Client: The target is an ASCH domain-containing protein from Planktothrix.

Target sequence: MQALTIHEPWATLLVKGKKQFETREWQRNYRGLLAIHSGKQSVDIEDYPLGLSEILDDSKITQDNLNNNKGKIIAIATLKEIHLMTDKFINEQSELERLTGFWEPRRFAWELTNIKPLPQPIAARGMPGLWTVPDNIYVQIQQQLGN

Starting minibinder sequence: MVDLEKFREKLKKLSDEELLKVAEEVLLDYRIALKNEMQTDDEDEEVSDIFEVKHQMARLVKKELIKRLGSEKFKRLYKLMREEMEKEHRALQN

Consultant: All the structures and binding outcomes we discuss are computed predictions, not measurements.

Client: Which way does the binder mutation H55S shift affinity for the target?

Consultant: Neither way; predicted affinity is about the same. H55, on the binder's third helix, lies against the target's S42 and hydrogen-bonds to that residue's backbone and to target D44. The shorter serine makes no lasting contact, which suggests those interactions are dispensable. The starting design remains our baseline.

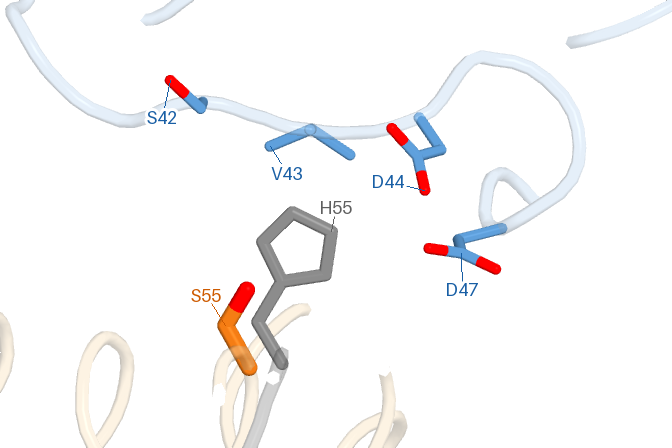
H55S near target S42, V43 and D44, with the old side chain in gray, the new one in orange and target residues in blue. Here and below, any dashes link polar atoms that lie close in one sampled model; the discussion ignores those that don't recur across predictions.

Client: If we introduce E37M and I66K together, should we expect the binder to improve?

Consultant: Yes, a large improvement is expected. On the second helix, E37 hydrogen-bonds to target Q41. Methionine gives up that bond but still rests against Q41, and its backbone gains a hydrogen bond to target H7. Position 66, on the third helix, has no steady contact with either side chain. An uncharged, flexible residue may fit better beside Q41, but neither mutation can be credited alone. Both enter the baseline.

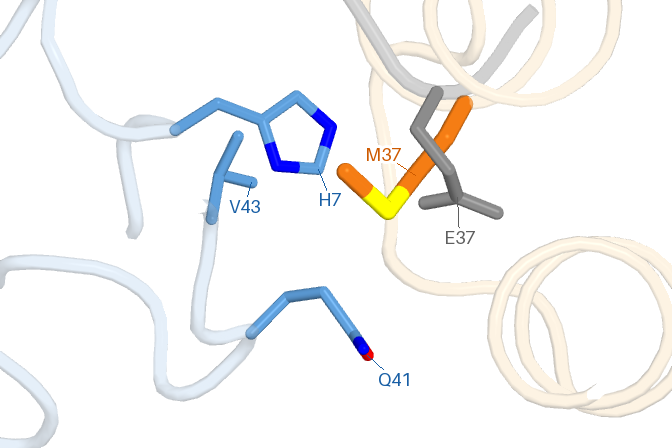
E37M with target H7, Q41 and V43.

Client: Does L34A with E43Y leave binding unchanged?

Consultant: No, predicted binding goes down sharply. L34, on the second helix, packs against target V43, which alanine hardly reaches. In the binder's loop, Y43 keeps the glutamate's hydrogen bond to the backbone of target K40 and adds packing against target T5, H7, G39 and G126. However, binder D42 loses its salt bridge to target R24. Lost hydrophobic packing, a loop disturbed by the bulky ring, or both could be responsible. Neither mutation is kept.

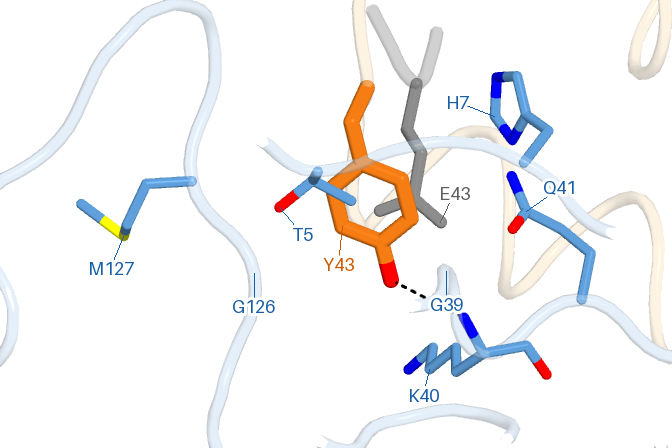
E43Y among target T5, H7, G39, K40 and G126.

Client: Does the variant with R8K and D44F impair binding?

Consultant: Yes, binding is predicted to be badly impaired. Position 8, on the first helix, makes no stable contact before or after. The binder's D44, in the loop, has none either, while phenylalanine there reaches target P128. Elsewhere, binder E86 lets go of target L50. The aspartate might help shape the loop, but the contacts don't settle the cause, and the two effects can't be separated. The baseline stands.

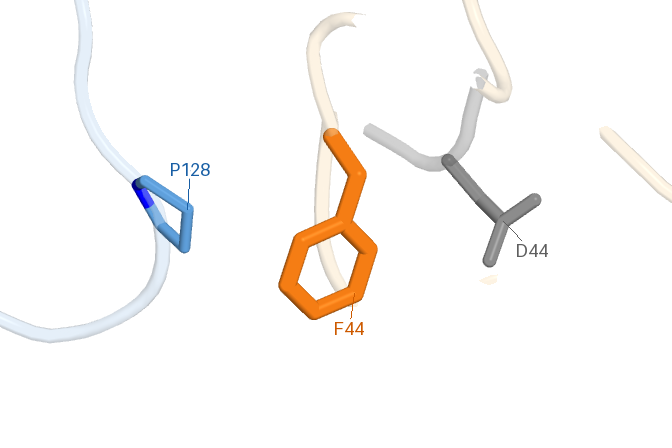
Binder mutation D44F beside target P128.

Client: Gain, loss or no change from D42M?

Consultant: A large predicted loss. In the binder's loop, D42 forms a salt bridge with target R24, touches target P128 and hydrogen-bonds to the backbone of target G129. Methionine trades all that for packing against target T5 and H7. Nonpolar contact apparently can't replace what the carboxylate provides, so D42 stays.

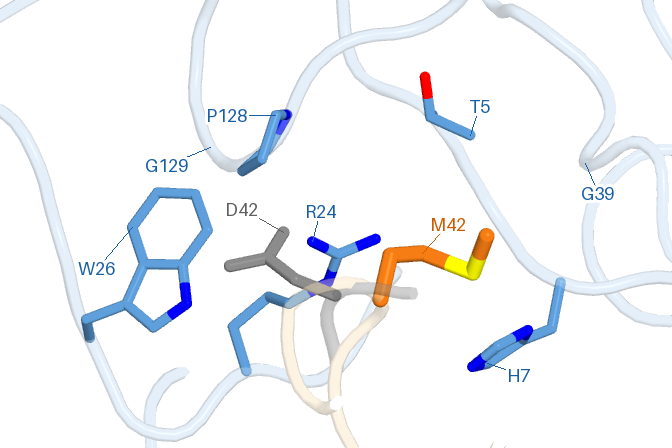
D42M with target T5, H7, R24, P128 and G129.

Client: Before I put R31H on the order sheet, does it hurt binding?

Consultant: No, it's predicted to be essentially neutral. R31, on the second helix, only grazes target P49. Histidine settles against target D47 and hydrogen-bonds to its backbone, yet the extra contacts bring no clear benefit. The baseline keeps R31.

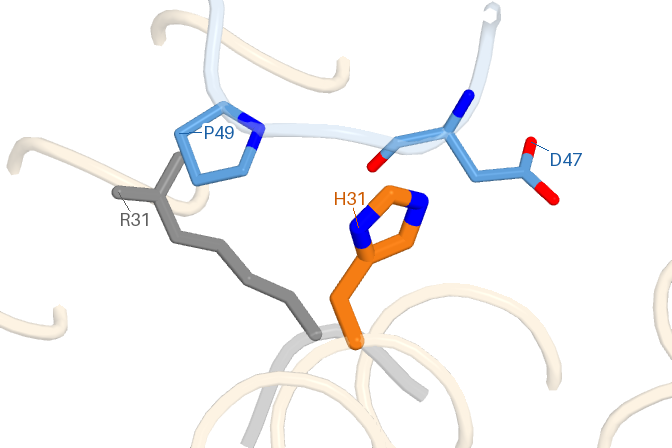
R31H near target D47 and P49.

Client: In which direction does D42F move affinity?

Consultant: Downward; modelled affinity drops. The ring lies against target H7, W10 and Q41, abandoning the aspartate's links to target R24 and G129. Binder E43 takes over a salt bridge to R24, but the backbones of binder M37 and T40 lose their hydrogen bonds to target H7. The bulky residue seems to rearrange this part of the interface, and it isn't kept.

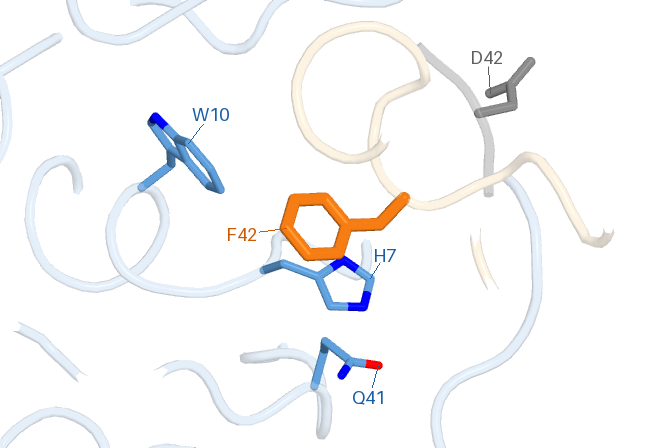
D42F with target H7, W10 and Q41, the old binder overlaid on the new pose.

Client: Should we expect an improvement from R82K?

Consultant: Yes, better binding is expected. On the fourth helix, lysine preserves arginine's hydrogen bonds to the backbones of target E46 and Y48, along with its packing against target L50. Only the bond to target S53 goes. The smaller charged group may fit more comfortably, though the contacts don't explain the gain. K82 joins the baseline.

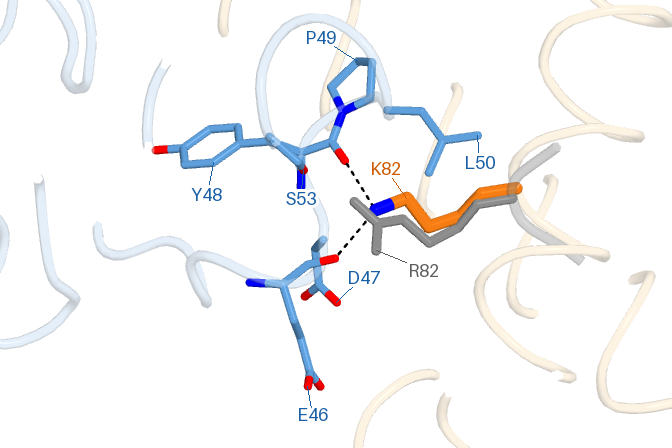
R82K with target E46, Y48, L50 and S53.

Client: Does K82L leave binding where it is?

Consultant: No, predicted binding goes down. Leucine still meets target L50, but its side chain can't donate hydrogen bonds to the backbones of target E46 and Y48. Arginine and lysine both can, which suggests this site needs a polar tip as well as a hydrocarbon stem. We keep K82.

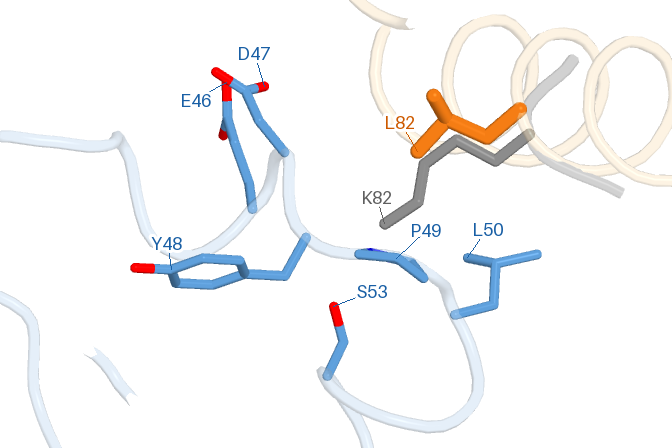
K82L with target E46, Y48 and L50.

Client: Does Y30H impair binding to the target?

Consultant: No, it improves predicted binding. Y30, on the second helix, both touches and hydrogen-bonds to target D47; histidine keeps only the packing. Meanwhile, binder L34 gains contact with target Y48, and binder E43 with target T5. One possible reading is that the smaller ring lets the surfaces settle together. H30 goes into the baseline.

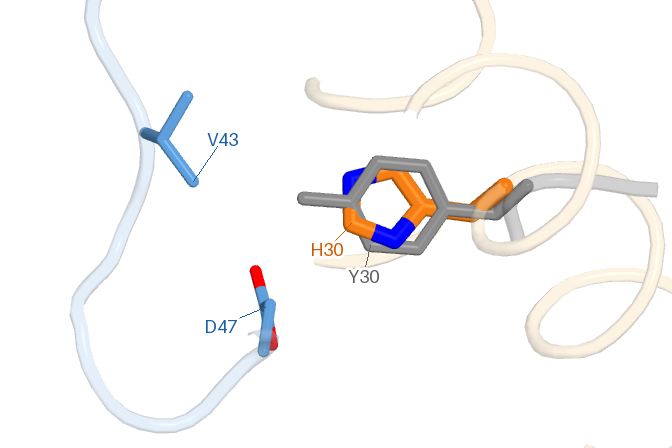
Y30H beside target V43 and D47.

Client: On this baseline, is D42M a gain, a loss or no change?

Consultant: A predicted loss again. Methionine turns to target T5 and H7, giving up the salt bridge to target R24 and the hydrogen bond to target G129. Seeing this on two backgrounds strengthens the case for aspartate, which stays.

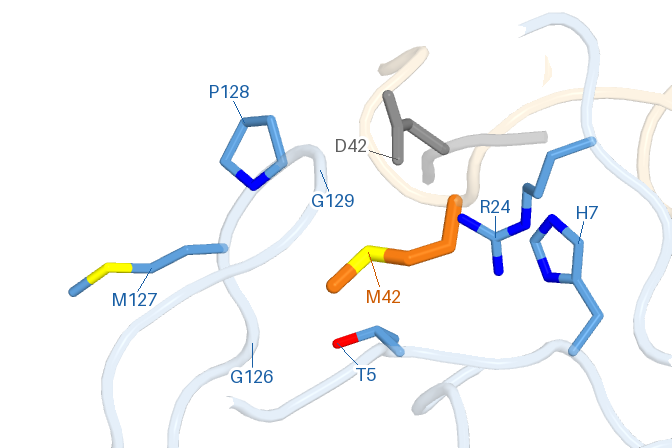
D42M among target T5, H7, R24, P128 and G129.

Client: Before I order D41K, tell me: does it hurt binding?

Consultant: Yes, predicted binding suffers greatly. D41, in the binder's loop, makes a salt bridge with target R107, leans on target R24 and hydrogen-bonds to the backbone of target E25. Lysine manages only a bond from its own backbone to R24. It removes the like-charge pairing with E25, but a positive charge near two arginines probably costs much more. The baseline keeps D41.

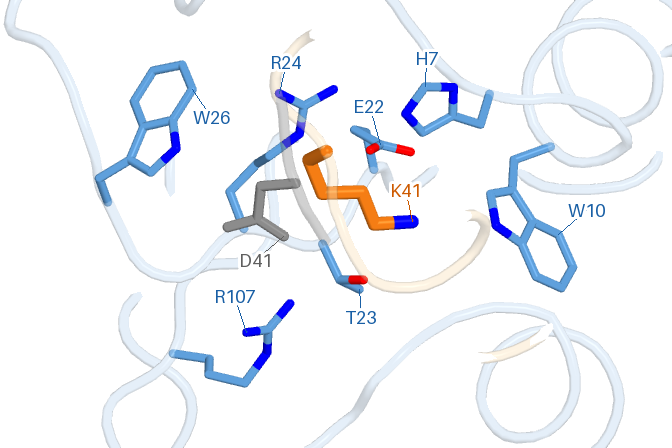
D41K with target E22, R24, W26 and R107.

Client: Predict the direction in which L34N shifts affinity.

Consultant: Downward; affinity is expected to drop steeply. L34 sits against the target's V43 and Y48, while asparagine touches only V43. A polar amide probably suits this hydrophobic patch poorly. That agrees with the alanine-containing variant, and this time the position changes alone. L34 stays.

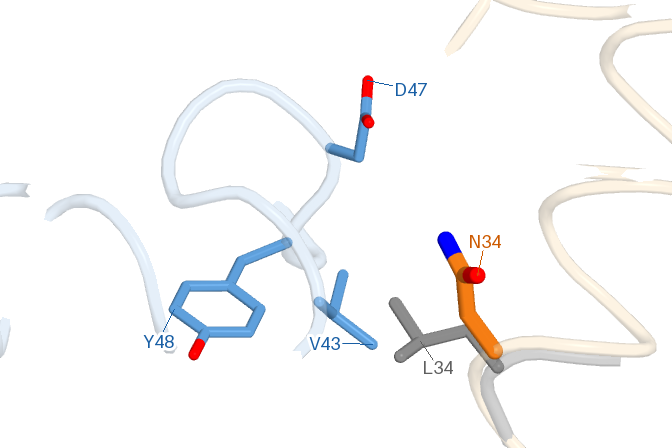
L34N with target V43, D47 and Y48.

Client: If we introduce M37L and K82V, should the binder improve?

Consultant: No, expect a large decline. L37 still touches target Q41 but lacks the backbone hydrogen bond to target H7. V82 retains contact with target L50 but loses the bonds to the backbones of target E46 and Y48. K82L suggests that position 82 contributes, though each mutation's share is unknown. Neither is carried forward.

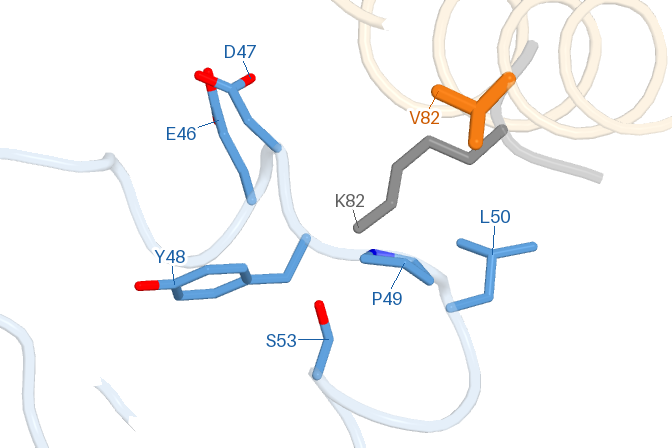
K82V with target E46, Y48 and L50.

Client: Does K79V leave binding unchanged?

Consultant: Yes, predicted binding is about the same. Both side chains at this fourth-helix position merely brush target L50, so there seems little to gain or lose. The baseline retains K79.

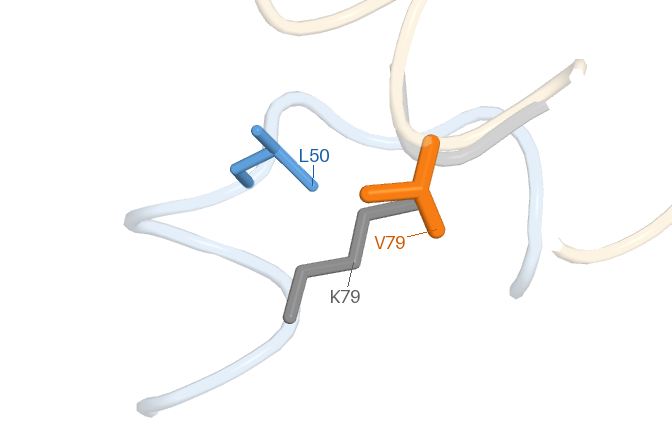
K79V near target L50.

Client: Does combining D41I and D42E impair binding?

Consultant: Yes, severely, in the prediction. Isoleucine loses the salt bridge to target R107 and only skims target H7. E42 stays negative but engages target W26 in place of R24, P128 and G129. Binder M37 and T40 also lose their backbone bonds to H7. Side-chain length may matter as well as charge at 42, but this variant doesn't isolate that. Both aspartates stay.

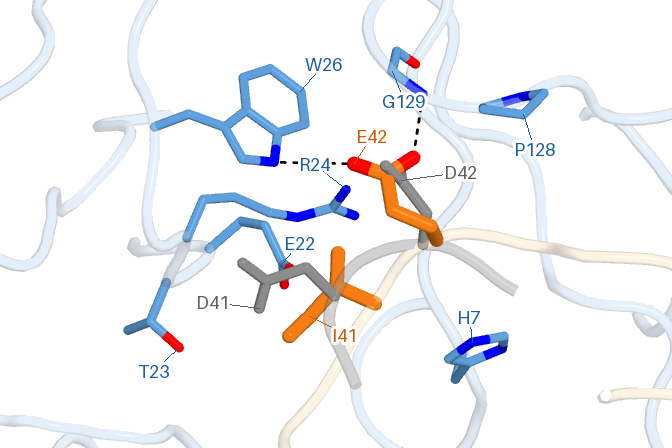
D41I and D42E with target H7, R24, W26, P128 and G129.

Client: What about D42G: gain, loss or no change?

Consultant: A large computed loss. Glycine has no side chain to hold target R24 or G129, and scarcely meets target H7. Binder D41 and E43 both form salt bridges with R24 instead, while binder M37 and T40 lose their bonds to H7. Neighboring acids apparently can't compensate, and glycine may also loosen the loop. The baseline is unchanged.

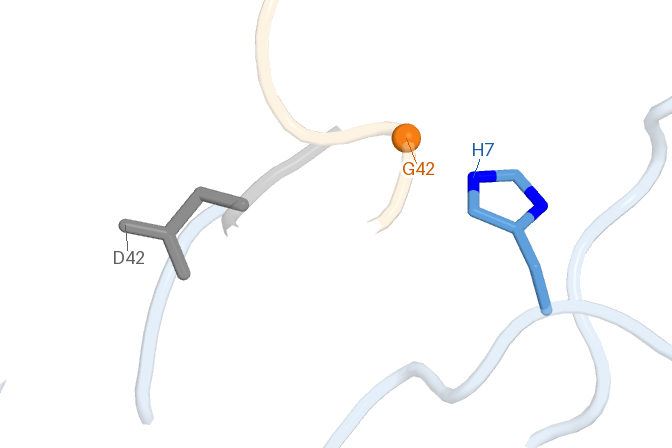
D42G near target H7, the old binder overlaid on the new pose.

Client: Before D41E with Y78K goes on the order sheet, does the pair hurt binding?

Consultant: Yes, binding is expected to suffer badly. E41 preserves the aspartate's contacts, including the salt bridge to target R107. On the fourth helix, Y78 rests against target E46 and hydrogen-bonds to target D47, whereas lysine offers only a salt bridge to E46. That casts suspicion on losing the tyrosine, but binder M37 and E43 also lose hydrogen bonds, so the longer glutamate could be disturbing the loop. Neither mutation is kept.

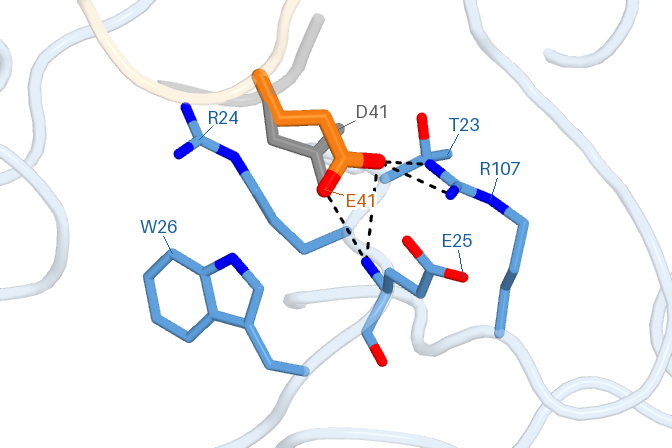
D41E with target R24, E25 and R107.

Client: Which design is best overall?

Consultant: The one carrying Y30H, E37M, I66K and R82K. It is predicted to bind far better than the start, and its interface is modelled with confidence.

Final sequence: MVDLEKFREKLKKLSDEELLKVAEEVLLDHRIALKNMMQTDDEDEEVSDIFEVKHQMARLVKKELKKRLGSEKFKRLYKLMKEEMEKEHRALQN

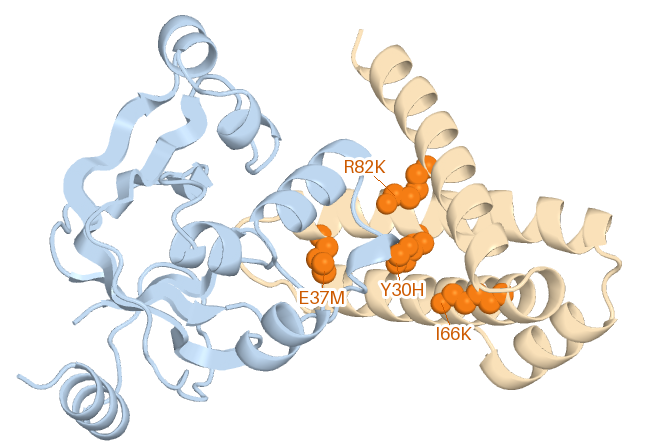
The final complex, with the target in pale blue, the binder in pale orange and side chains that differ from the start as orange spheres.

Client: So what does this target want from a binder?

Consultant: The predictions favor an acidic binder loop, with D41 facing target R107 and D42 facing target R24 and the G129 backbone. On the second helix they favor hydrophobic L34 against target V43 and Y48, and histidine over tyrosine at 30, beside target D47. M37 against target Q41 also looks favorable, though its gain comes together with K66.

On the fourth helix, they favor a long hydrogen-bond donor at 82 to reach the backbones of target E46 and Y48, with lysine ahead of arginine. Y78 is probably worth keeping. Binder R59 and K62 complement the target's acidic D44, E46 and D47, and binder M38 and F51 add packing, but no variant tests them.

The substitutions at binder positions 31, 55 and 79 make little predicted difference. What the predictions advise against is a positive charge at 41, a hydrophobic residue or glycine at 42, a small polar residue at 34, and a purely nonpolar side chain at 82.